# Fitting a nanobody to a RelE/ParE family toxin

This site mixes oily and polar chemistry. Leucine, methionine and phenylalanine side chains from helices and a strand lie among glutamines, glutamates and a lysine, so a binder has to cover hydrocarbon without stranding polar groups away from water. The target is a type II toxin-antitoxin system RelE/ParE family toxin from Iodobacter, and the binder is a 125-residue nanobody. All structures and binding effects here are computed, and however plausible, none has been measured.

Target sequence: MRLELTQQALSDMQSHAVQYQQQAPELTERFLAELMHGFKLIESIPTAFQLIDETRRRYVVRGFPFLLLYRVDMVNEVVYLLRVYHQRQSYH

Starting nanobody: QVQLQESGGGLVQAGGSLRLSCAASGRTFIIAGMGWFRQAPGKEREFVATINLNGGSTYYTDSVKGRFTISRDNAKNTVYLQMNSLKPDDTAVYYCAALGVAIRGSTRPELYFYWGQGTQVTVSS

Predicted starting complex, target first:
Amino acid sequence: MRLELTQQALSDMQSHAVQYQQQAPELTERFLAELMHGFKLIESIPTAFQLIDETRRRYVVRGFPFLLLYRVDMVNEVVYLLRVYHQRQSYH
Amino acid sequence: QVQLQESGGGLVQAGGSLRLSCAASGRTFIIAGMGWFRQAPGKEREFVATINLNGGSTYYTDSVKGRFTISRDNAKNTVYLQMNSLKPDDTAVYYCAALGVAIRGSTRPELYFYWGQGTQVTVSS
């Protein structure tokens, strides 16, 4: 199923990647690699991860304190990545 | 959603030149780390060149340094690869790729979320 990144998800990724580049540059590529890993899993098994409400699901990024918030559109056969957010902040 | 479209490939004699273009379009027009990769038959996809958002930082694989120039036109959301002094070993499908973030481009293809369909470059001896 095709994965699409929303503008807000791209903005979230931007903010976190820039922060790593400034504060811990050695982690930046590993962070991006783990995001890509999560994207591929969501794309291949979109219903495998925890529902947080009637329509939205979340995936825990391996080795980083971040969550991927997404929803599945079964009619259009697309998954929308909605947010990339830190575990200490809940988006409901 | 970002879409990338390569153009400018073709057949050229050794020593010749080609200019590839990669036009970005879609929901967002912010193009950050972008790069060119290539894949010859039977080989793994390899890094060619990368450029950052503001065009000030470029990197090239050793085999193309001095012959290829990556550039960008942010007003058109387009990245270019000027290929001079082409050799038969440059024969490959050339792919444009983009990160989803405004940071420095990477030589690692697995970090790129957005990819074009590729354009064939064939260099005859």

Numbering is sequential along each chain, with no antibody scheme. Residues belong to the nanobody unless marked as the target's. Each mutant is compared with the parent, meaning the best design so far.

## R27H

R27, in CDR1, has no consistent contact with the target. Histidine here makes the nanobody far less likely to bind, by the model. The mutant cannot be placed reliably, and the parent's contacts do not explain why.

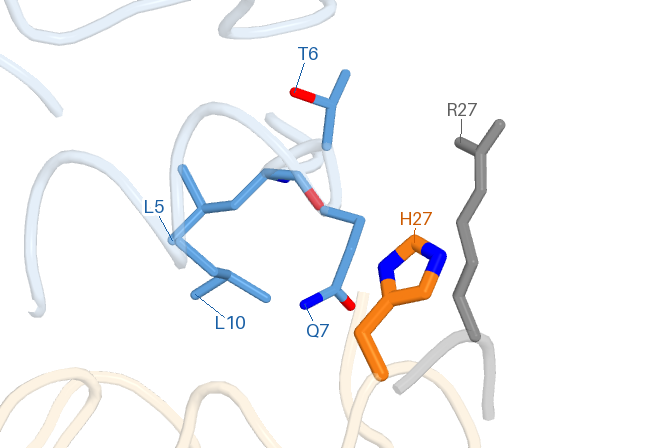
R27H overlaid on the parent's pose near target L5, T6, Q7 and L10, with the old side chain gray, the new one orange and target residues blue. Here and below, any dashes link polar atoms that lie close in one sampled model; the text counts only contacts that most of the models share.

## L111P

In CDR3, L111 rests against target E29, L32 and A33. Proline is predicted to be very harmful, leaving no trustworthy docking arrangement. It probably both removes leucine's reach and constrains the loop backbone.

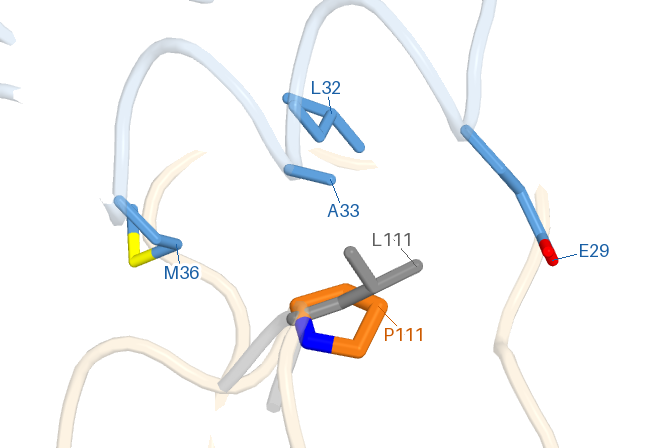
L111P overlaid on the parent's pose beside target E29, L32, A33 and M36.

## A102V

A102 in CDR3 hydrogen-bonds through its backbone to target Q14. The valine mutant is a poorer predicted binder, and its placement is uncertain. Branching next to the backbone may disturb the local loop shape.

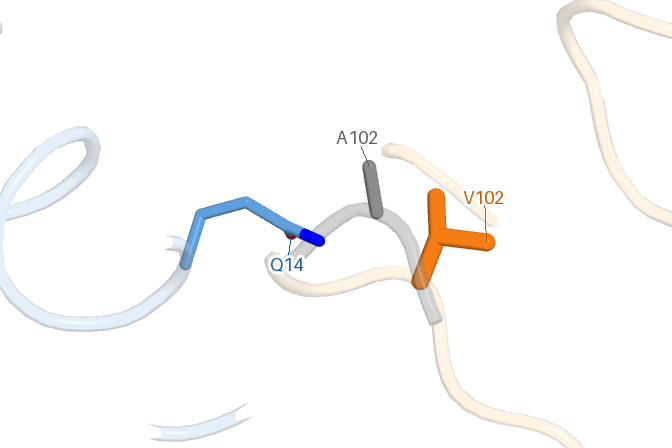
A102V with target Q14.

## G55D

G55 sits in CDR2, without a lasting target contact. Aspartate is predicted to weaken binding. It makes no stable contact either, but R27 gains a hydrogen bond to the target L5 backbone and I30 meets target L10. Meanwhile T28, A102 and I103 lose their links to target Q7, Q14 and A17, respectively. Any effect seems indirect.

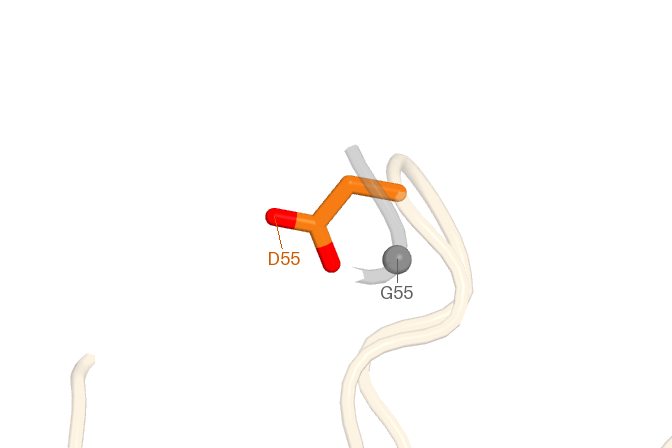
G55D, with no target residue close enough to draw.

## E110Y

E110, in CDR3, only grazes target M36. Tyrosine is predicted to destabilize the complex severely, and no dependable pose emerges. So faint a contact explains little, though the glutamate may help organize the loop.

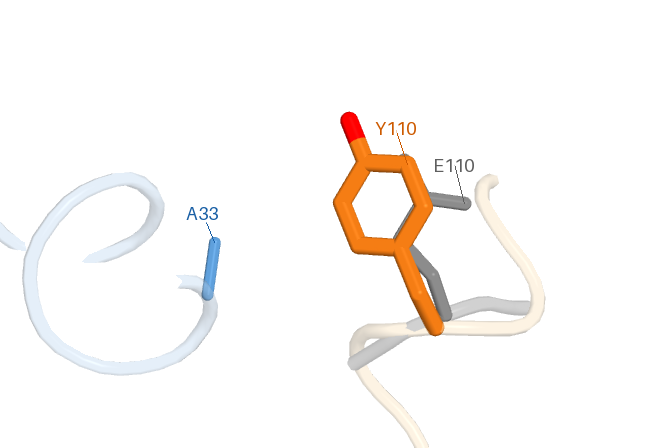
E110Y overlaid on the parent's pose near target A33.

## Y112W

Y112 of CDR3 also just brushes target M36. With tryptophan, the nanobody is less likely to bind, by the model. The larger ring still only skims that methionine, but the binder shifts. L99 reaches target L5, while hydrogen bonds from T28, A102 and S106 to target Q7, Q14 and E29 disappear. The bulk may reposition the loop without covering useful surface.

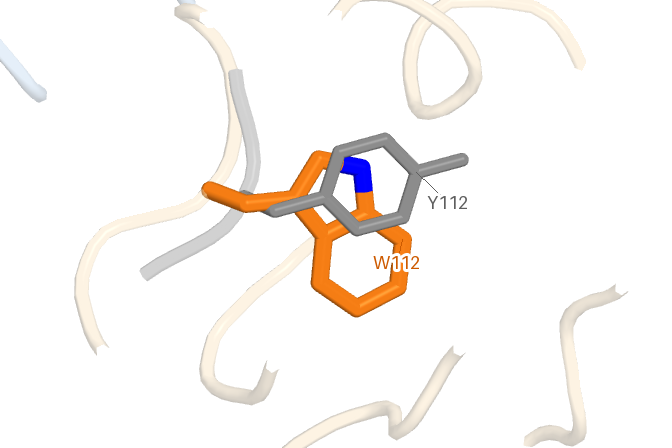
Y112W, with no target residue within drawing range.

## F113E

The CDR3 ring of F113 nestles among target L3, L5, M36 and F39. Glutamate is predicted to weaken binding drastically, and the mutant finds no convincing position. A carboxylate would likely pay heavily to shed its water against this nonpolar patch.

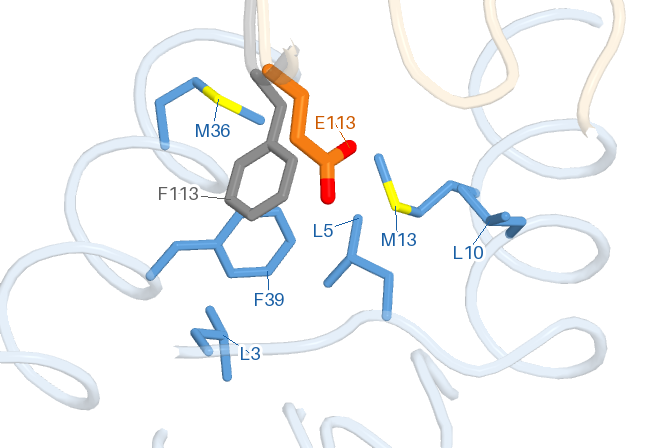
F113E overlaid on the parent's pose among target L3, L5, L10, M13, M36 and F39.

## V101S

V101, in CDR3, lies against target M13, Q14, A17 and L32. Serine gives a much poorer predicted binder with no reliable pose. A small polar side chain presumably cannot replace valine's branched hydrocarbon here.

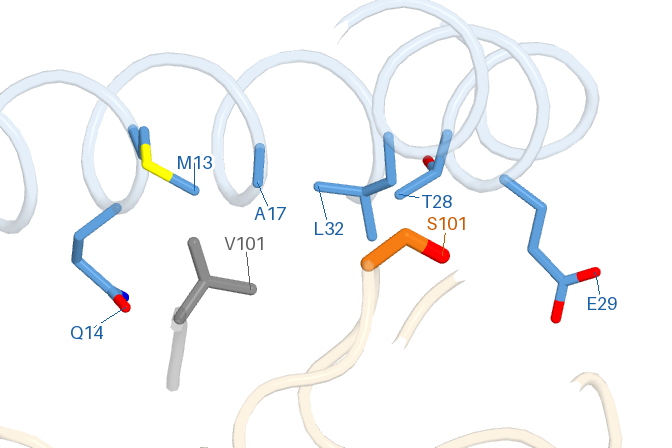
V101S overlaid on the parent's pose near target M13, Q14, A17, E29 and L32.

## S106D

S106 in CDR3 hydrogen-bonds to target E29. Aspartate is predicted to be highly harmful, and the model cannot settle on a complex. Exchanging a hydroxyl donor for a negative charge beside glutamate probably turns attraction into repulsion.

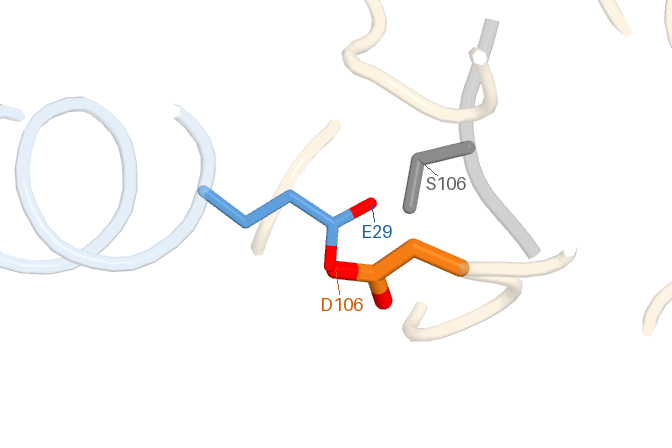
S106D overlaid on the parent's pose beside target E29.

## G100L

G100, in CDR3, has no side chain and makes only glancing contact with target L10. Leucine is predicted to strengthen binding greatly, and this mutant becomes the parent.

L100 settles against target L5, M13, M36 and F39, apparently filling nonpolar space that glycine leaves empty. The binder also moves: R27 hydrogen-bonds to the target L5 backbone, I30 meets target L10, and I103 meets target E29. T28 lets go of target Q7, and V101 and A102 release target Q14. The new hydrophobic contacts seem to outweigh those losses.

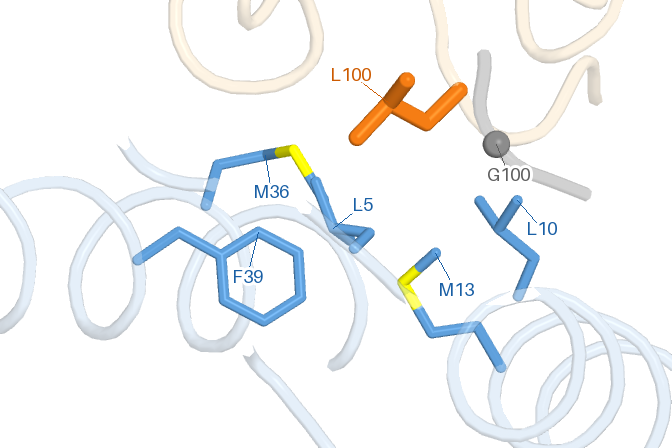
G100L among target L5, L10, M13, M36 and F39.

## L111F

In the new parent, L111 still covers target E29, L32 and A33. Phenylalanine is predicted to destabilize the complex substantially. The ring keeps target E29 and A33 but misses L32. I103 and R108 also lose contact with target E29, including R108's salt bridge. Being hydrophobic seems insufficient here, since a rigid ring may displace its neighbors.

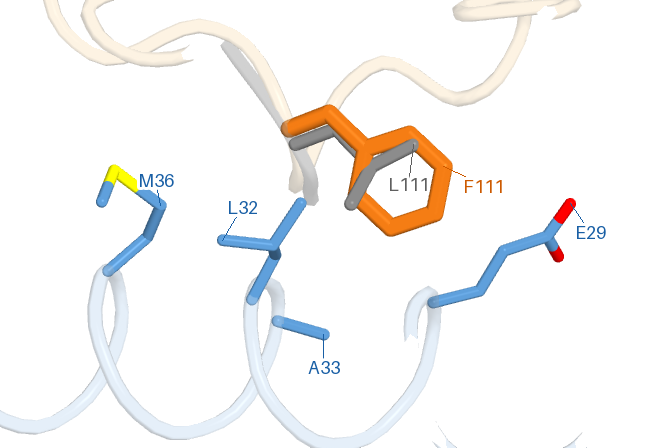
L111F beside target E29, L32, A33 and M36.

## L100W

L100 occupies the space between target L5, M13, M36 and F39. The tryptophan mutant is far less likely to bind, by the model. It keeps those partners and adds target L10, and V101 regains target Q14, but the salt bridge from R108 to target E29 breaks. The indole may be too large for the loop to seat properly, despite touching more.

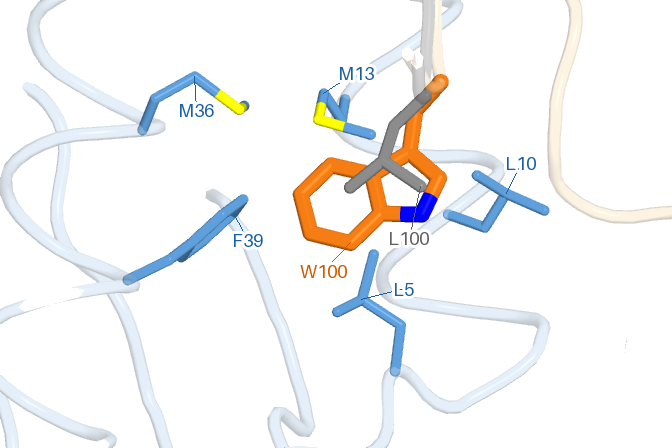
L100W among target L5, L10, M13, M36 and F39.

## E110V

E110 now lightly touches target A33 and M36. Valine is predicted to be harmful, even though it makes firmer contact with target A33. The contacts do not account for this. As tyrosine also fares poorly, glutamate's charge or backbone preferences may matter.

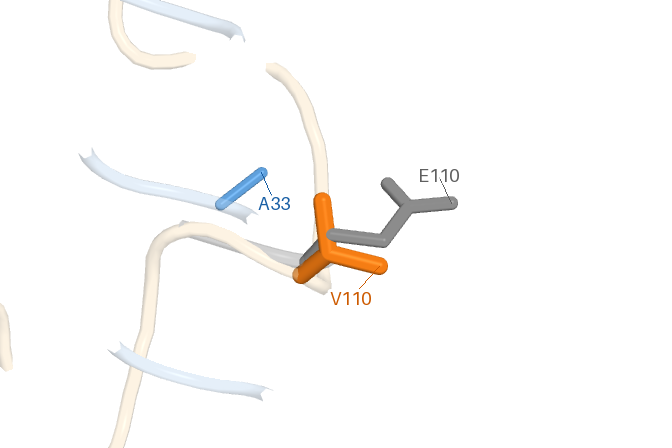
E110V near target A33.

## F113I

F113 now spans target L3, M36, F39 and K40. Isoleucine makes a far poorer predicted binder. It holds target M36 and F39 but loses L3 and K40, suggesting that the position needs the ring's breadth as well as its nonpolar character.

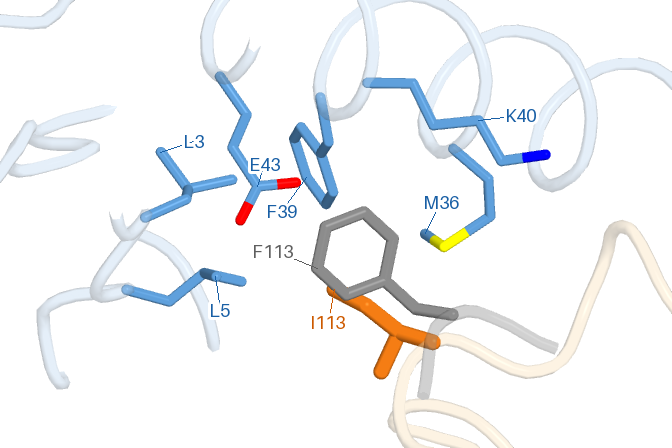
F113I among target L3, L5, M36, F39, K40 and E43.

## V101A

V101 in this parent presses against target M13 and L32. Trimming it to alanine is predicted to weaken binding sharply. Both contacts give way to a faint one with target Q14. Alanine is nonpolar too, so the likely problem is missing volume.

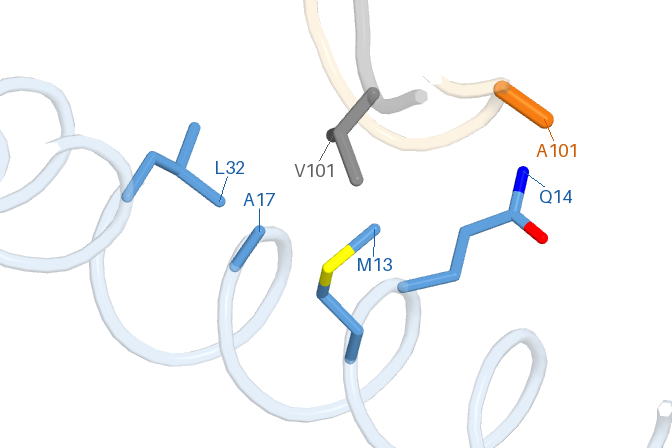
V101A near target M13, Q14, A17 and L32.

## F29Q

F29, in CDR1, makes marginal contact with target Q7. Glutamine is predicted to be helpful and is carried forward, making the parent G100L + F29Q. Q29 has no persistent target contact, so the interface offers no direct explanation. A polar side chain may suit the position better, or let CDR1 settle differently.

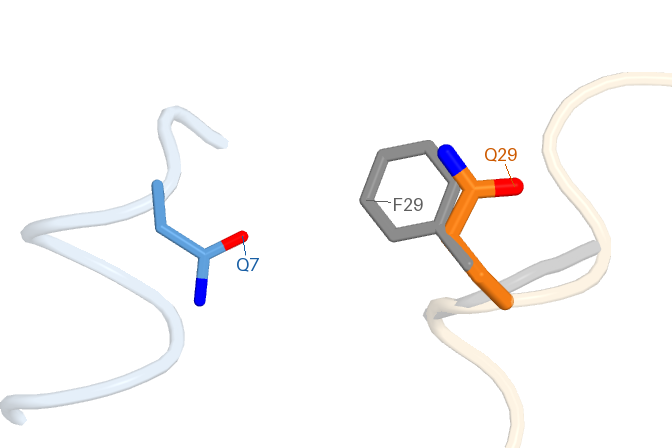
F29Q near target Q7.

## Y114K

Y114 of CDR3 now only skims target L5. By the model, lysine leaves the nanobody much less likely to bind. K114 has no steady partner on the target. L100 gains target L10, but F113 loses target L3, and framework residue Q1 loses both its contact with target E4 and its hydrogen bond to the target L5 backbone. The tyrosine may brace the residues that meet the target's strand.

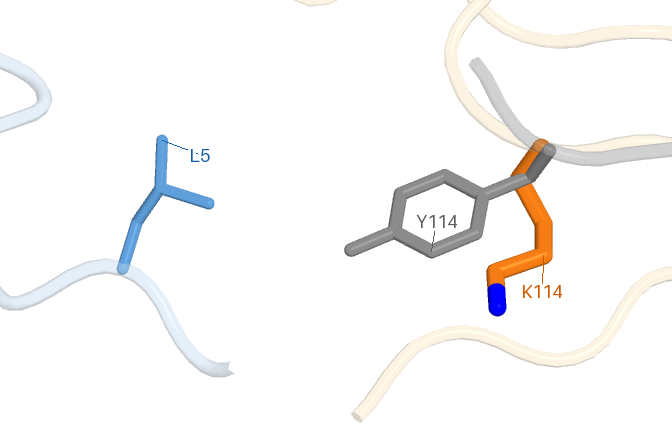
Y114K near target L5.

## V101S with L100 and Q29 present

V101 still contacts target M13 and L32. Serine is again predicted to destabilize the complex, though less severely than in the starting design. S101 merely grazes target L10. A102 moves against target M13 and Q14, and I103 trades target E29 for M36. The neighbors may be partly compensating for valine's missing bulk.

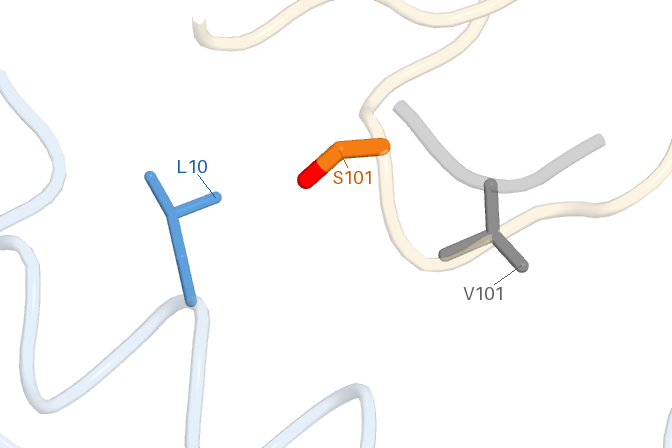
V101S near target L10, with the parent overlaid on the mutant's pose.

## G55D with L100 and Q29 present

G55 remains without a regular target partner. This time aspartate is predicted to be harmless, but it brings no clear gain and the parent stays. D55 forms no lasting contact either. Its earlier cost apparently depends on the rest of the design.

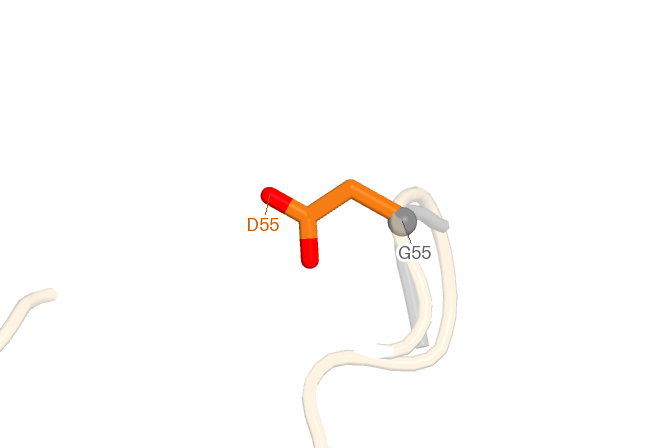
G55D, with no target residue near enough to show.

## The resulting design

The best design is G100L + F29Q, a far better predicted binder than the start, with a confidently modelled interface.

Final nanobody: QVQLQESGGGLVQAGGSLRLSCAASGRTQIIAGMGWFRQAPGKEREFVATINLNGGSTYYTDSVKGRFTISRDNAKNTVYLQMNSLKPDDTAVYYCAALLVAIRGSTRPELYFYWGQGTQVTVSS

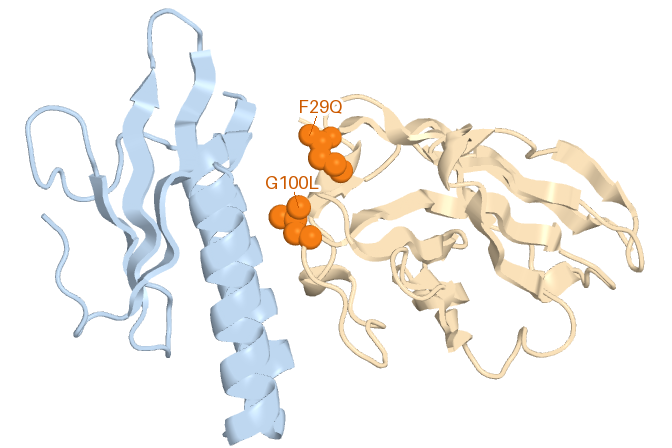
The whole final complex, with the target pale blue, the nanobody pale orange and the side chains changed by G100L + F29Q as orange spheres.

## What this target wants

The predictions favor well-fitted hydrophobic side chains in CDR3. Leucine at 100 covers target L5, M13, M36 and F39, where glycine seems too small and tryptophan too large. Valine at 101 meets target M13 and L32, and leucine at 111 meets target E29, L32 and A33. Position 113 favors phenylalanine's broad ring across target L3, M36, F39 and K40, with a backbone hydrogen bond to that lysine.

Around this core, the modelled complex has R108 forming a salt bridge with target E29, I103 against target E29 and L32, and I30 against target L10. Q1 and R27 hydrogen-bond to the target L5 backbone. Glutamine is preferred to phenylalanine at binder position 29.

The predictions argue against shrinking 101 or 113, putting charge on the nonpolar patch, placing an acid beside target E29, and using proline or phenylalanine at 111. They also favor keeping A102, E110, Y112 and Y114, whose replacements fare poorly even though these side chains make little direct contact.